The target is a DUF4376 domain-containing protein from Methylobacteriaceae.

Target sequence: MSATLCTFEAANMLAYNPSAWFWRADDGRIYSSATRAIVSEEDEAFTNWSAAGGTPTIWPRDDAGHQTDASLKAVLDAAGAYFTSSAITYKADIYRRASDEEAEAIETALMHVPVRQRRLFESALHLDHAAPEFAQMKIALEEMFGSDRAAELLSPSS

Starting minibinder sequence: SEEARRARRINRLIKIHNEELEKADKGEEMDEEKFLKALDLLKAEVEAAEDPKALKAAYLSLKNAFKLAMKRKERRRAAQ

Structure prediction before any mutation:
């Protein structure tokens, strides 16, 4: 049996590995527990695993129904599985990316949130993608600018 | 092999849950008994595994999805 043929057969068989799994969100985010990284649906490891018969688990939702890094972190923590791929976005990067018109819209929207939430946003240097307040900001930006532009503004800073 | 059979069994259980959740997303009724039975079987797989952390997290994810699907069903009934 050639090495190429053996490689194809191995790639098409699902290996049992209860310590390595994938989660998939509706927006295309994939979390790999094996690499502790969020990747796209085009990720080579994910597509190979899926082609071998792997079925990803739905990304968990918070009480508002949103598939957030925080909701995934909660189930991972409860299972004793460490969540290490927490992206951050610096507030300065949001405003650097935004046009003047977009920045004004964001500031106007902030004046309509409860004071405690506004103060927490204003005092922090960055948004942790695993924190509940990030999901609120993402939804607000999606409503104002559409999902593609919101994703650009909220892109991880590093 | 036994490991291959376990892997196929686990993925079948995940697939059952995903299919029922897709029904709920479309506004169709899910087969709640089927979902919960598959969830119990998945819990048994977690308990049998030597290093089950990822599988346990998958199990907890599906419990979460069921809870939220039932909340959405109750909200729809209240709105009618």
């Amino acid at each position: 049996m050639s090495a190429t043929l053996c490689t194809f057969e191995a790639a098409n068989m699902l290996a049992y590995n209860p310590s390595a799994w994938f989660w998939r969100a509706d927006d295309g985010r994939i979390y790999s527990s094996a690499t502790r990284a969020i990747v796209s649906e085009e990720d080579e490891a994910f597509t190979n695993w899926s082609a071998a018969g792997g079925t990803p688990t739905i990304w968990p939702r918070d009480d508002a129904g949103h598939q957030t890094d925080a909701s995934l972190k909660a189930v991972l923590d409860a299972a004793g599985a460490y969540f290490t791929s927490s992206a951050i976005t610096y507030k300065a990067d949001i405003y650097r990316r935004a046009s003047d018109e977009e920045a004004e819209a964001i500031e106007t929207a902030l004046m309509h949130v409860p004071v405690r939430q506004r103060r927490l946003f204003e005092s922090a240097l960055h948004l942790d993608h695993a924190a509940p307040e990030f999901a609120q900001m993402k939804i607000a930006l999606e409503e104002m600018f559409g999902s593609d532009r919101a994703a650009e503004l909220l892109s991880p800073s590093s | 092999s036994e490991e291959a059979r376990r892997a196929r069994r686990i993925n079948r259980l995940i697939k059952i849950h995903n299919e029922e959740l897709e029904k709920a997303d479309k506004g169709e009724e899910m087969d709640e008994e089927k979902f919960l039975k598959a969830l119990d079987l998945l819990k048994a797989e977690v308990e049998a595994a030597e290093d089950p952390k990822a599988l346990k997290a998958a199990y907890l994810s599906l419990k979460n999805a069921f809870k939220l699907a039932m909340k959405r069903k109750e909200r729809r009934r209240a709105a009618q």

All structures and binding effects described here are computed, and none has been measured.

The first variant makes three changes to the binder, A7V/L55F/S61I, and predicted affinity decreases sharply. In the starting design, A7 on helix 1 lies against the target's L14 and Y16. On helix 3, L55 rests on the target's P18 and forms a backbone hydrogen bond with it, while S61 hydrogen bonds to the target's W23. The variant cannot be placed on the target with confidence. Each new side chain is larger, and isoleucine lacks serine's hydroxyl, so crowding or a lost hydrogen bond could be responsible, though no single change can be blamed. The starting design remains the parent, the best design so far and the base for further changes.

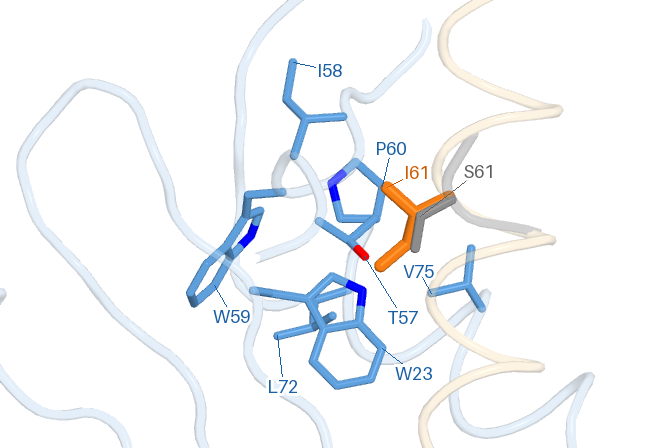
S61I laid onto the parent's pose near target W23, T57 and P60, with the old side chain gray, the new one orange and target residues blue. Dashes in these pictures mark polar contacts in a single prediction; the description keeps to bonds found in a majority of the models.

N11R, on helix 1, is expected to hurt binding greatly. The binder's N11 fits against target L14, G54 and T55, and hydrogen bonds to the backbone of T55. Arginine gives up these contacts and reaches the backbone of target G53 instead. Elsewhere, binder A7 leaves target Y16, and binder D25 comes close to the similarly charged target D26. The long side chain may be unsettling the way helix 1 lies on the surface. N11 stays.

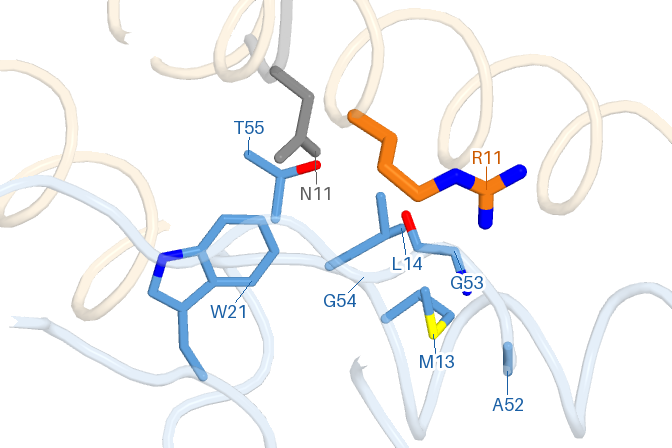
N11R beside target L14, G53, G54 and T55.

With A54W, near the start of helix 3, predicted affinity increases. The alanine touches only target S19 and A20, whereas tryptophan reaches P18, W23, Y31, S33, R36, L76 and A81. These target residues form a largely nonpolar pocket with some polar groups, and filling it with a broad ring probably buries surface that a methyl group cannot reach. Binder A57 loses contact with target L76, but the exchange is favorable overall. This variant becomes the parent.

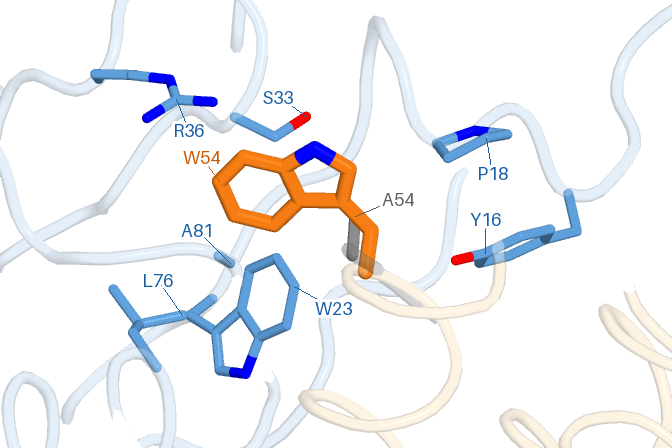
A54W among target P18, W23, S33, R36, L76 and A81.

A57S/L60I/L62V, all on helix 3, brings a large decrease in predicted affinity. In the parent, A57 sits against target W23, L60 against target A78 and A79, and L62 against target T57. No reliable binding arrangement emerges for the variant. Serine adds polarity beside an aromatic ring, while isoleucine and valine branch close to the backbone and suit a helix less well than leucine does. Any of these could contribute, and the parent is kept.

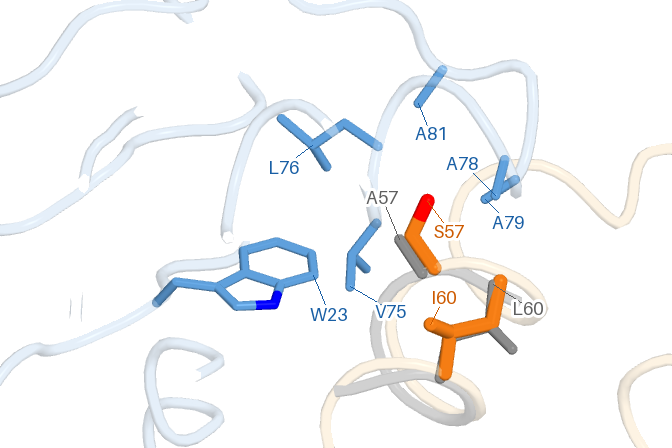
A57S and L60I laid onto the parent's pose beside target W23, V75, A78 and A79.

Further along helix 3, N64Q leaves predicted affinity about the same. The binder's N64 touches target P60 and hydrogen bonds to the backbone of target R61. Glutamine carries the same amide on a longer arm and preserves that bond, though it loses P60. Binder N18 also gains contact with target I58, and binder D25 forms a salt bridge with target R61, without any net benefit. Either amide seems to serve here, and the parent keeps N64.

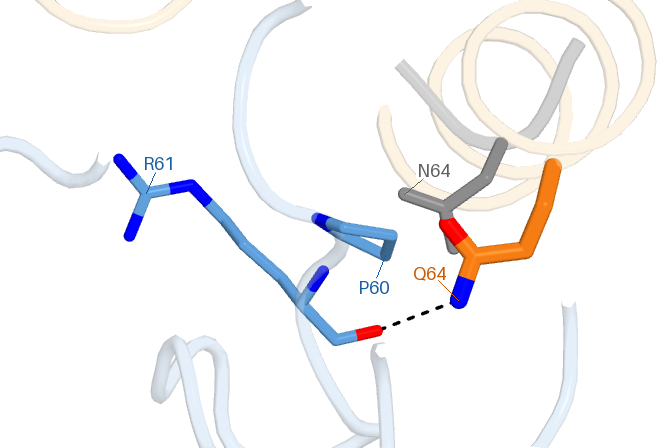
N64Q next to target P60 and R61.

Made on its own, A57S is expected to hurt binding badly. Serine touches target W23 just as alanine does, so the contacts alone do not explain the loss. A likely reason is that the hydroxyl pays a price for leaving water and finds no partner on this nonpolar patch. This change would be enough to account for the poor result of A57S/L60I/L62V, which leaves the effects of the other two unknown. Alanine is retained.

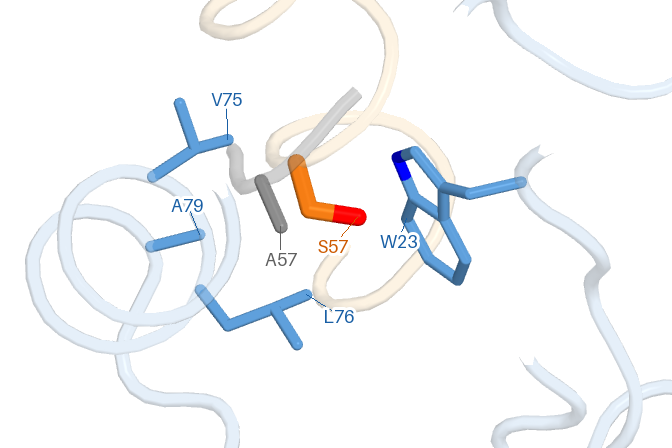
A57S with target W23, V75, L76 and A79.

R72K makes no appreciable difference to predicted affinity. At this position late in helix 3, neither arginine nor lysine maintains contact with the target. The swap also preserves the positive charge, so there is little for the interface to respond to. The parent carries on with R72.

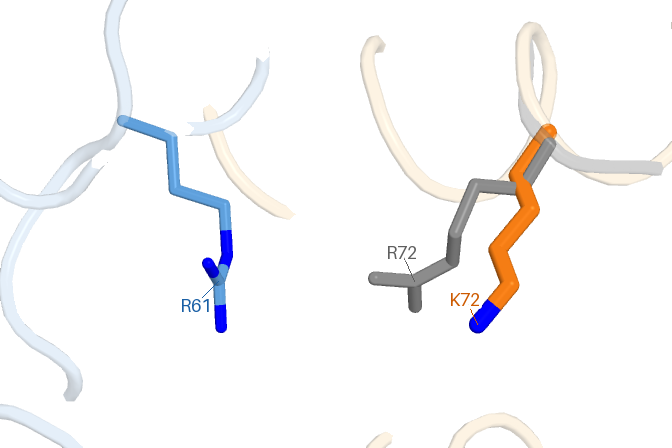
R72K shown with target R61.

Predicted affinity decreases steeply with K53E. The binder's K53, at the start of helix 3, lies against target G80 and A81, just past the end of a target helix. With glutamate, the modelled complex has no dependable pose. The end of a helix exposes backbone carbonyl oxygens, which could welcome lysine and disfavor a negative charge, although the parent shows no specific hydrogen bond there to confirm this. K53 is kept.

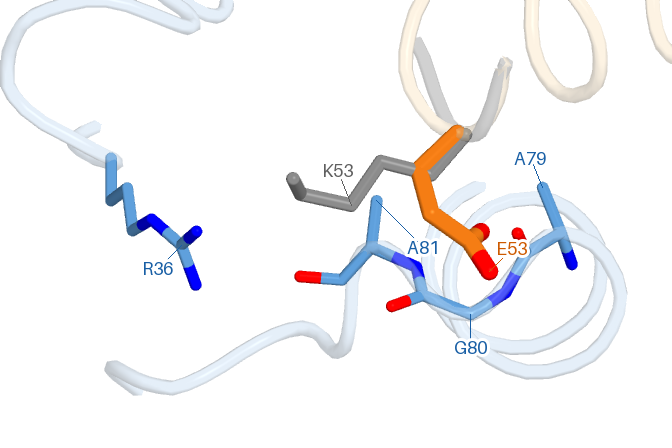
K53E laid onto the parent's pose near target R36, A79, G80 and A81.

The combination K15Y/L55K/K71R is expected to hurt considerably. In the parent, K15 on helix 1 only grazes target T55, and K71 on helix 3 only grazes target D63, while L55 now lies against target Y16. The variant's position on the target is too uncertain to read new contacts from. L55K is a natural suspect because it puts a charge into a nonpolar contact, but it is not tested alone. None of the three is carried forward.

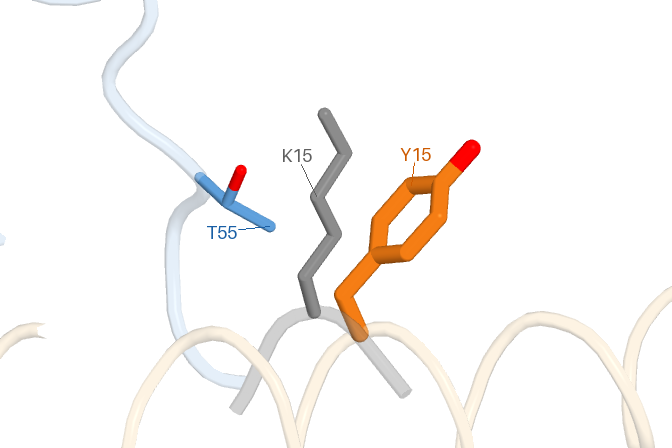
K15Y laid onto the parent's pose beside target T55.

For N18R/K53R/S61P, predicted affinity again decreases greatly, and the binder shifts on the target. On helix 1, N18 hydrogen bonds to the backbone of target P56; arginine loses that bond, touches target T55 and approaches another positive charge, target R24. R53 contacts target A79 and G80 in place of G80 and A81. P61 touches target T57, I58, P60 and V75 but cannot make serine's hydrogen bond to W23, and proline tends to distort a helix. Binder W54 also loses target L76. With so many possible causes, the loss cannot be assigned to one change, and the parent stands.

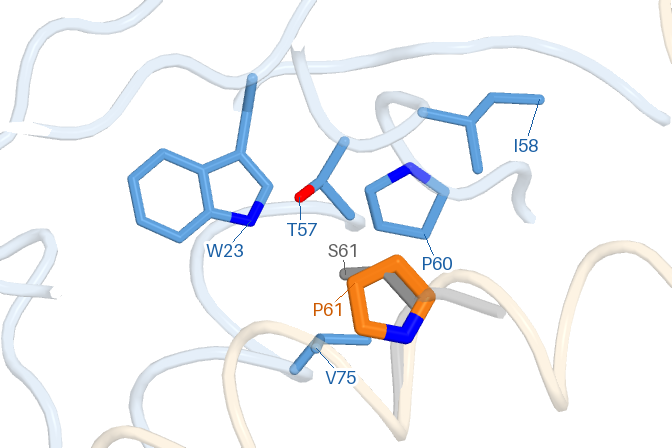
S61P among target W23, T57, I58, P60 and V75.

D25N/W54M/K56L is expected to help. On helix 1, D25 sits near the negative target D26, and neutral asparagine removes that repulsion while touching and hydrogen bonding to target R61. M54 keeps tryptophan's contacts with target P18, S33 and L76, gives up W23, Y31, R36 and A81, and gains Y16 and W21. Its backbone also hydrogen bonds to Y16. L56 lies against target A79 as lysine did, now with a wholly nonpolar side chain.

The effects spread beyond these positions. Binder I14 and H17 settle against target T57, and binder N18 gains a hydrogen bond to the backbone of target I58. Meanwhile, binder S61 loses its hydrogen bond to target W23, and binder L62 and N64 leave target T57 and P60, respectively. Charge relief, methionine's flexibility and a closer fit of helix 1 may all contribute, but their shares cannot be separated. All three changes pass into the new parent.

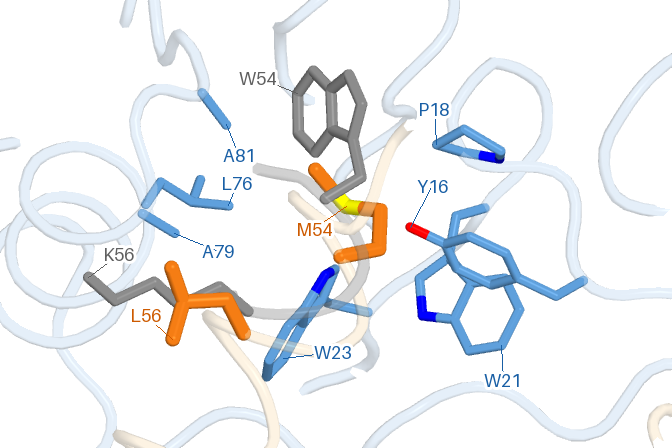
W54M and K56L with target Y16, P18, W21, L76 and A79.

D51N, in the loop before helix 3, causes a large drop in predicted affinity. The binder's D51 touches target P18, and its backbone hydrogen bonds to target Y16. Asparagine keeps the P18 contact but loses the bond. Helix 1 rearranges too: N11 bonds to the backbone of target T55, while I14 and H17 lose target T57 and N18 loses its bond to target I58. Aspartate often stabilizes the beginning of a helix, so its charge may help hold this loop in a useful shape. The parent keeps D51.

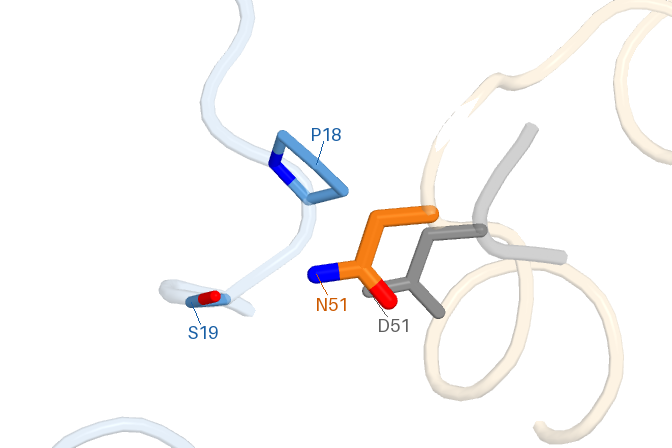
D51N beside target P18 and S19.

In the same loop, A49H leaves predicted affinity essentially level. Alanine only brushes target Y16, whereas histidine makes fuller contact with it. There is evidently room for a ring, but the added contact may be too peripheral to pay off. A49 remains in the parent.

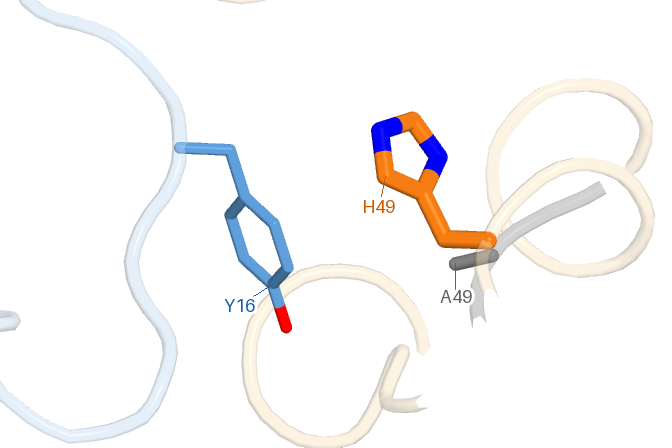
A49H next to target Y16.

M54E is expected to hurt. Glutamate keeps contact with target P18 and S33 and gains a salt bridge to target R36, but it loses methionine's contacts with Y16, W21 and L76 and the backbone hydrogen bond to Y16. On helix 1, H17, E22 and N25 lose their packing against target T57, I58 and R61, respectively. The salt bridge apparently cannot repay the lost nonpolar contact, which fits the favorable results with both tryptophan and methionine here. M54 is retained.

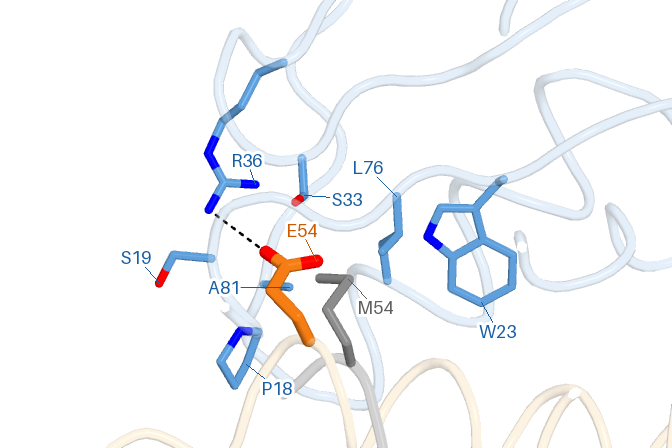
M54E among target P18, W23, S33, R36 and L76.

With S61Y, predicted affinity decreases strongly. In this parent, S61 simply rests against target W23. Tyrosine keeps that contact, adds target T57, P60 and V75, and hydrogen bonds to the backbone of target I58. However, binder I14 and H17 lose target T57, and binder N25 loses its hydrogen bond to target R61. The bulky ring probably gains its contacts by displacing helix 1. The variants containing I61 and P61 also fare poorly, consistent with a preference for serine, although both carry other changes. S61 stays.

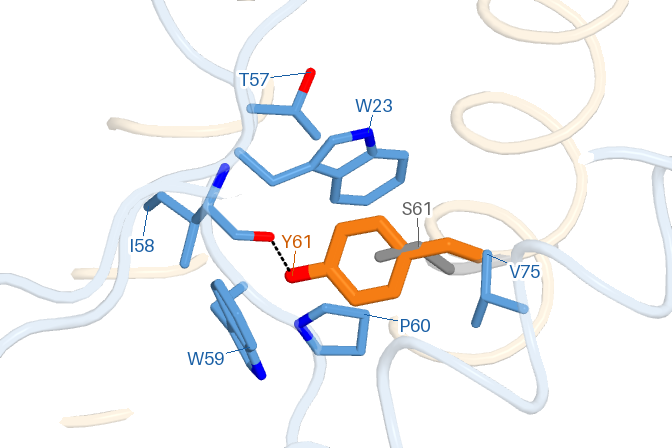
S61Y with target W23, T57, I58, P60 and V75.

P52L is expected to hurt binding severely. The binder's P52, in the loop leading into helix 3, makes only glancing contact with target Y16, and the leucine variant yields no trustworthy pose. So small a contact does not explain the loss. Proline's rigid backbone may instead position its neighbors D51, K53 and M54, all of which meet the target. The change is not adopted.

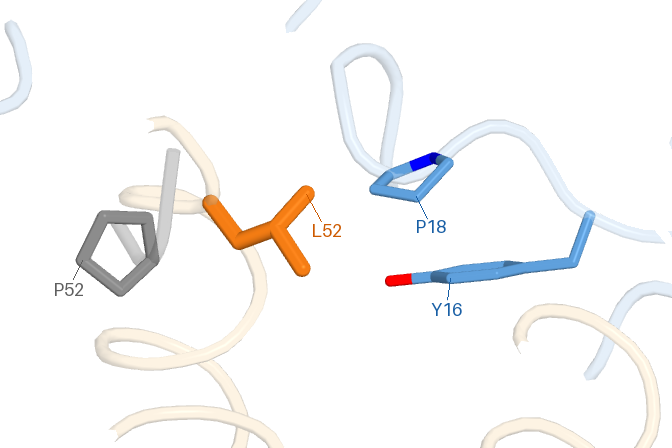
P52L laid onto the parent's pose near target Y16 and P18.

The best design overall is the parent produced by D25N/W54M/K56L, which differs from the start by D25N/A54M/K56L. Its predicted affinity is higher than that of the starting design, and its interface is modelled with confidence.

Final minibinder sequence: SEEARRARRINRLIKIHNEELEKANKGEEMDEEKFLKALDLLKAEVEAAEDPKMLLAAYLSLKNAFKLAMKRKERRRAAQ

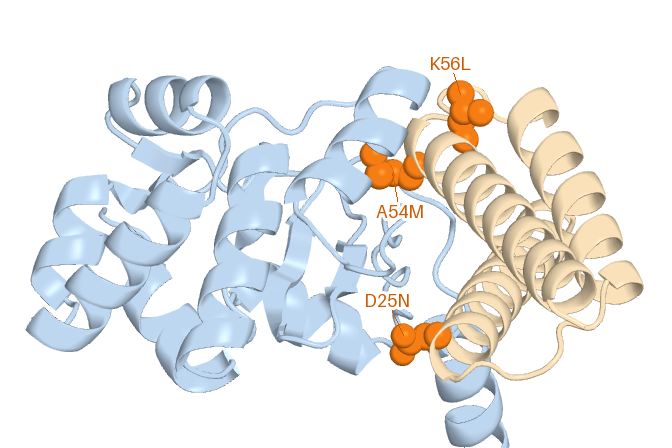
The whole final complex, with the target pale blue, the binder pale orange and the side chains that differ from the start as orange spheres.

Against this target, the predictions favor an interface built around the start of helix 3 and the loop before it. Binder position 54 does best with a large nonpolar side chain, methionine or tryptophan, reaching toward target P18 and L76. The binder's D51, P52 and K53 are worth preserving, since the backbones of D51, K53 and M54 all hydrogen bond to target Y16 in the final model. Small side chains are favored against target W23, with alanine at 57 and serine at 61. Leucines at 55, 56 and 60 cover target Y16, V75, A78 and A79, though their individual value is untested.

On helix 1, the favored design places binder I10 against target Y16, I14 and H17 against target T57, N18 along the backbone of target P56 and I58, and neutral N25 against target R61. The predictions argue against arginine at binder position 11, loss of the charge at 51, leucine in place of P52, acidic residues at 53 or 54, a hydroxyl at 57 and a bulky ring at 61. Positions 49, 64 and 72 tolerate the changes tried without gaining from them. Added contacts appear worthwhile only when they leave the rest of the binder well seated.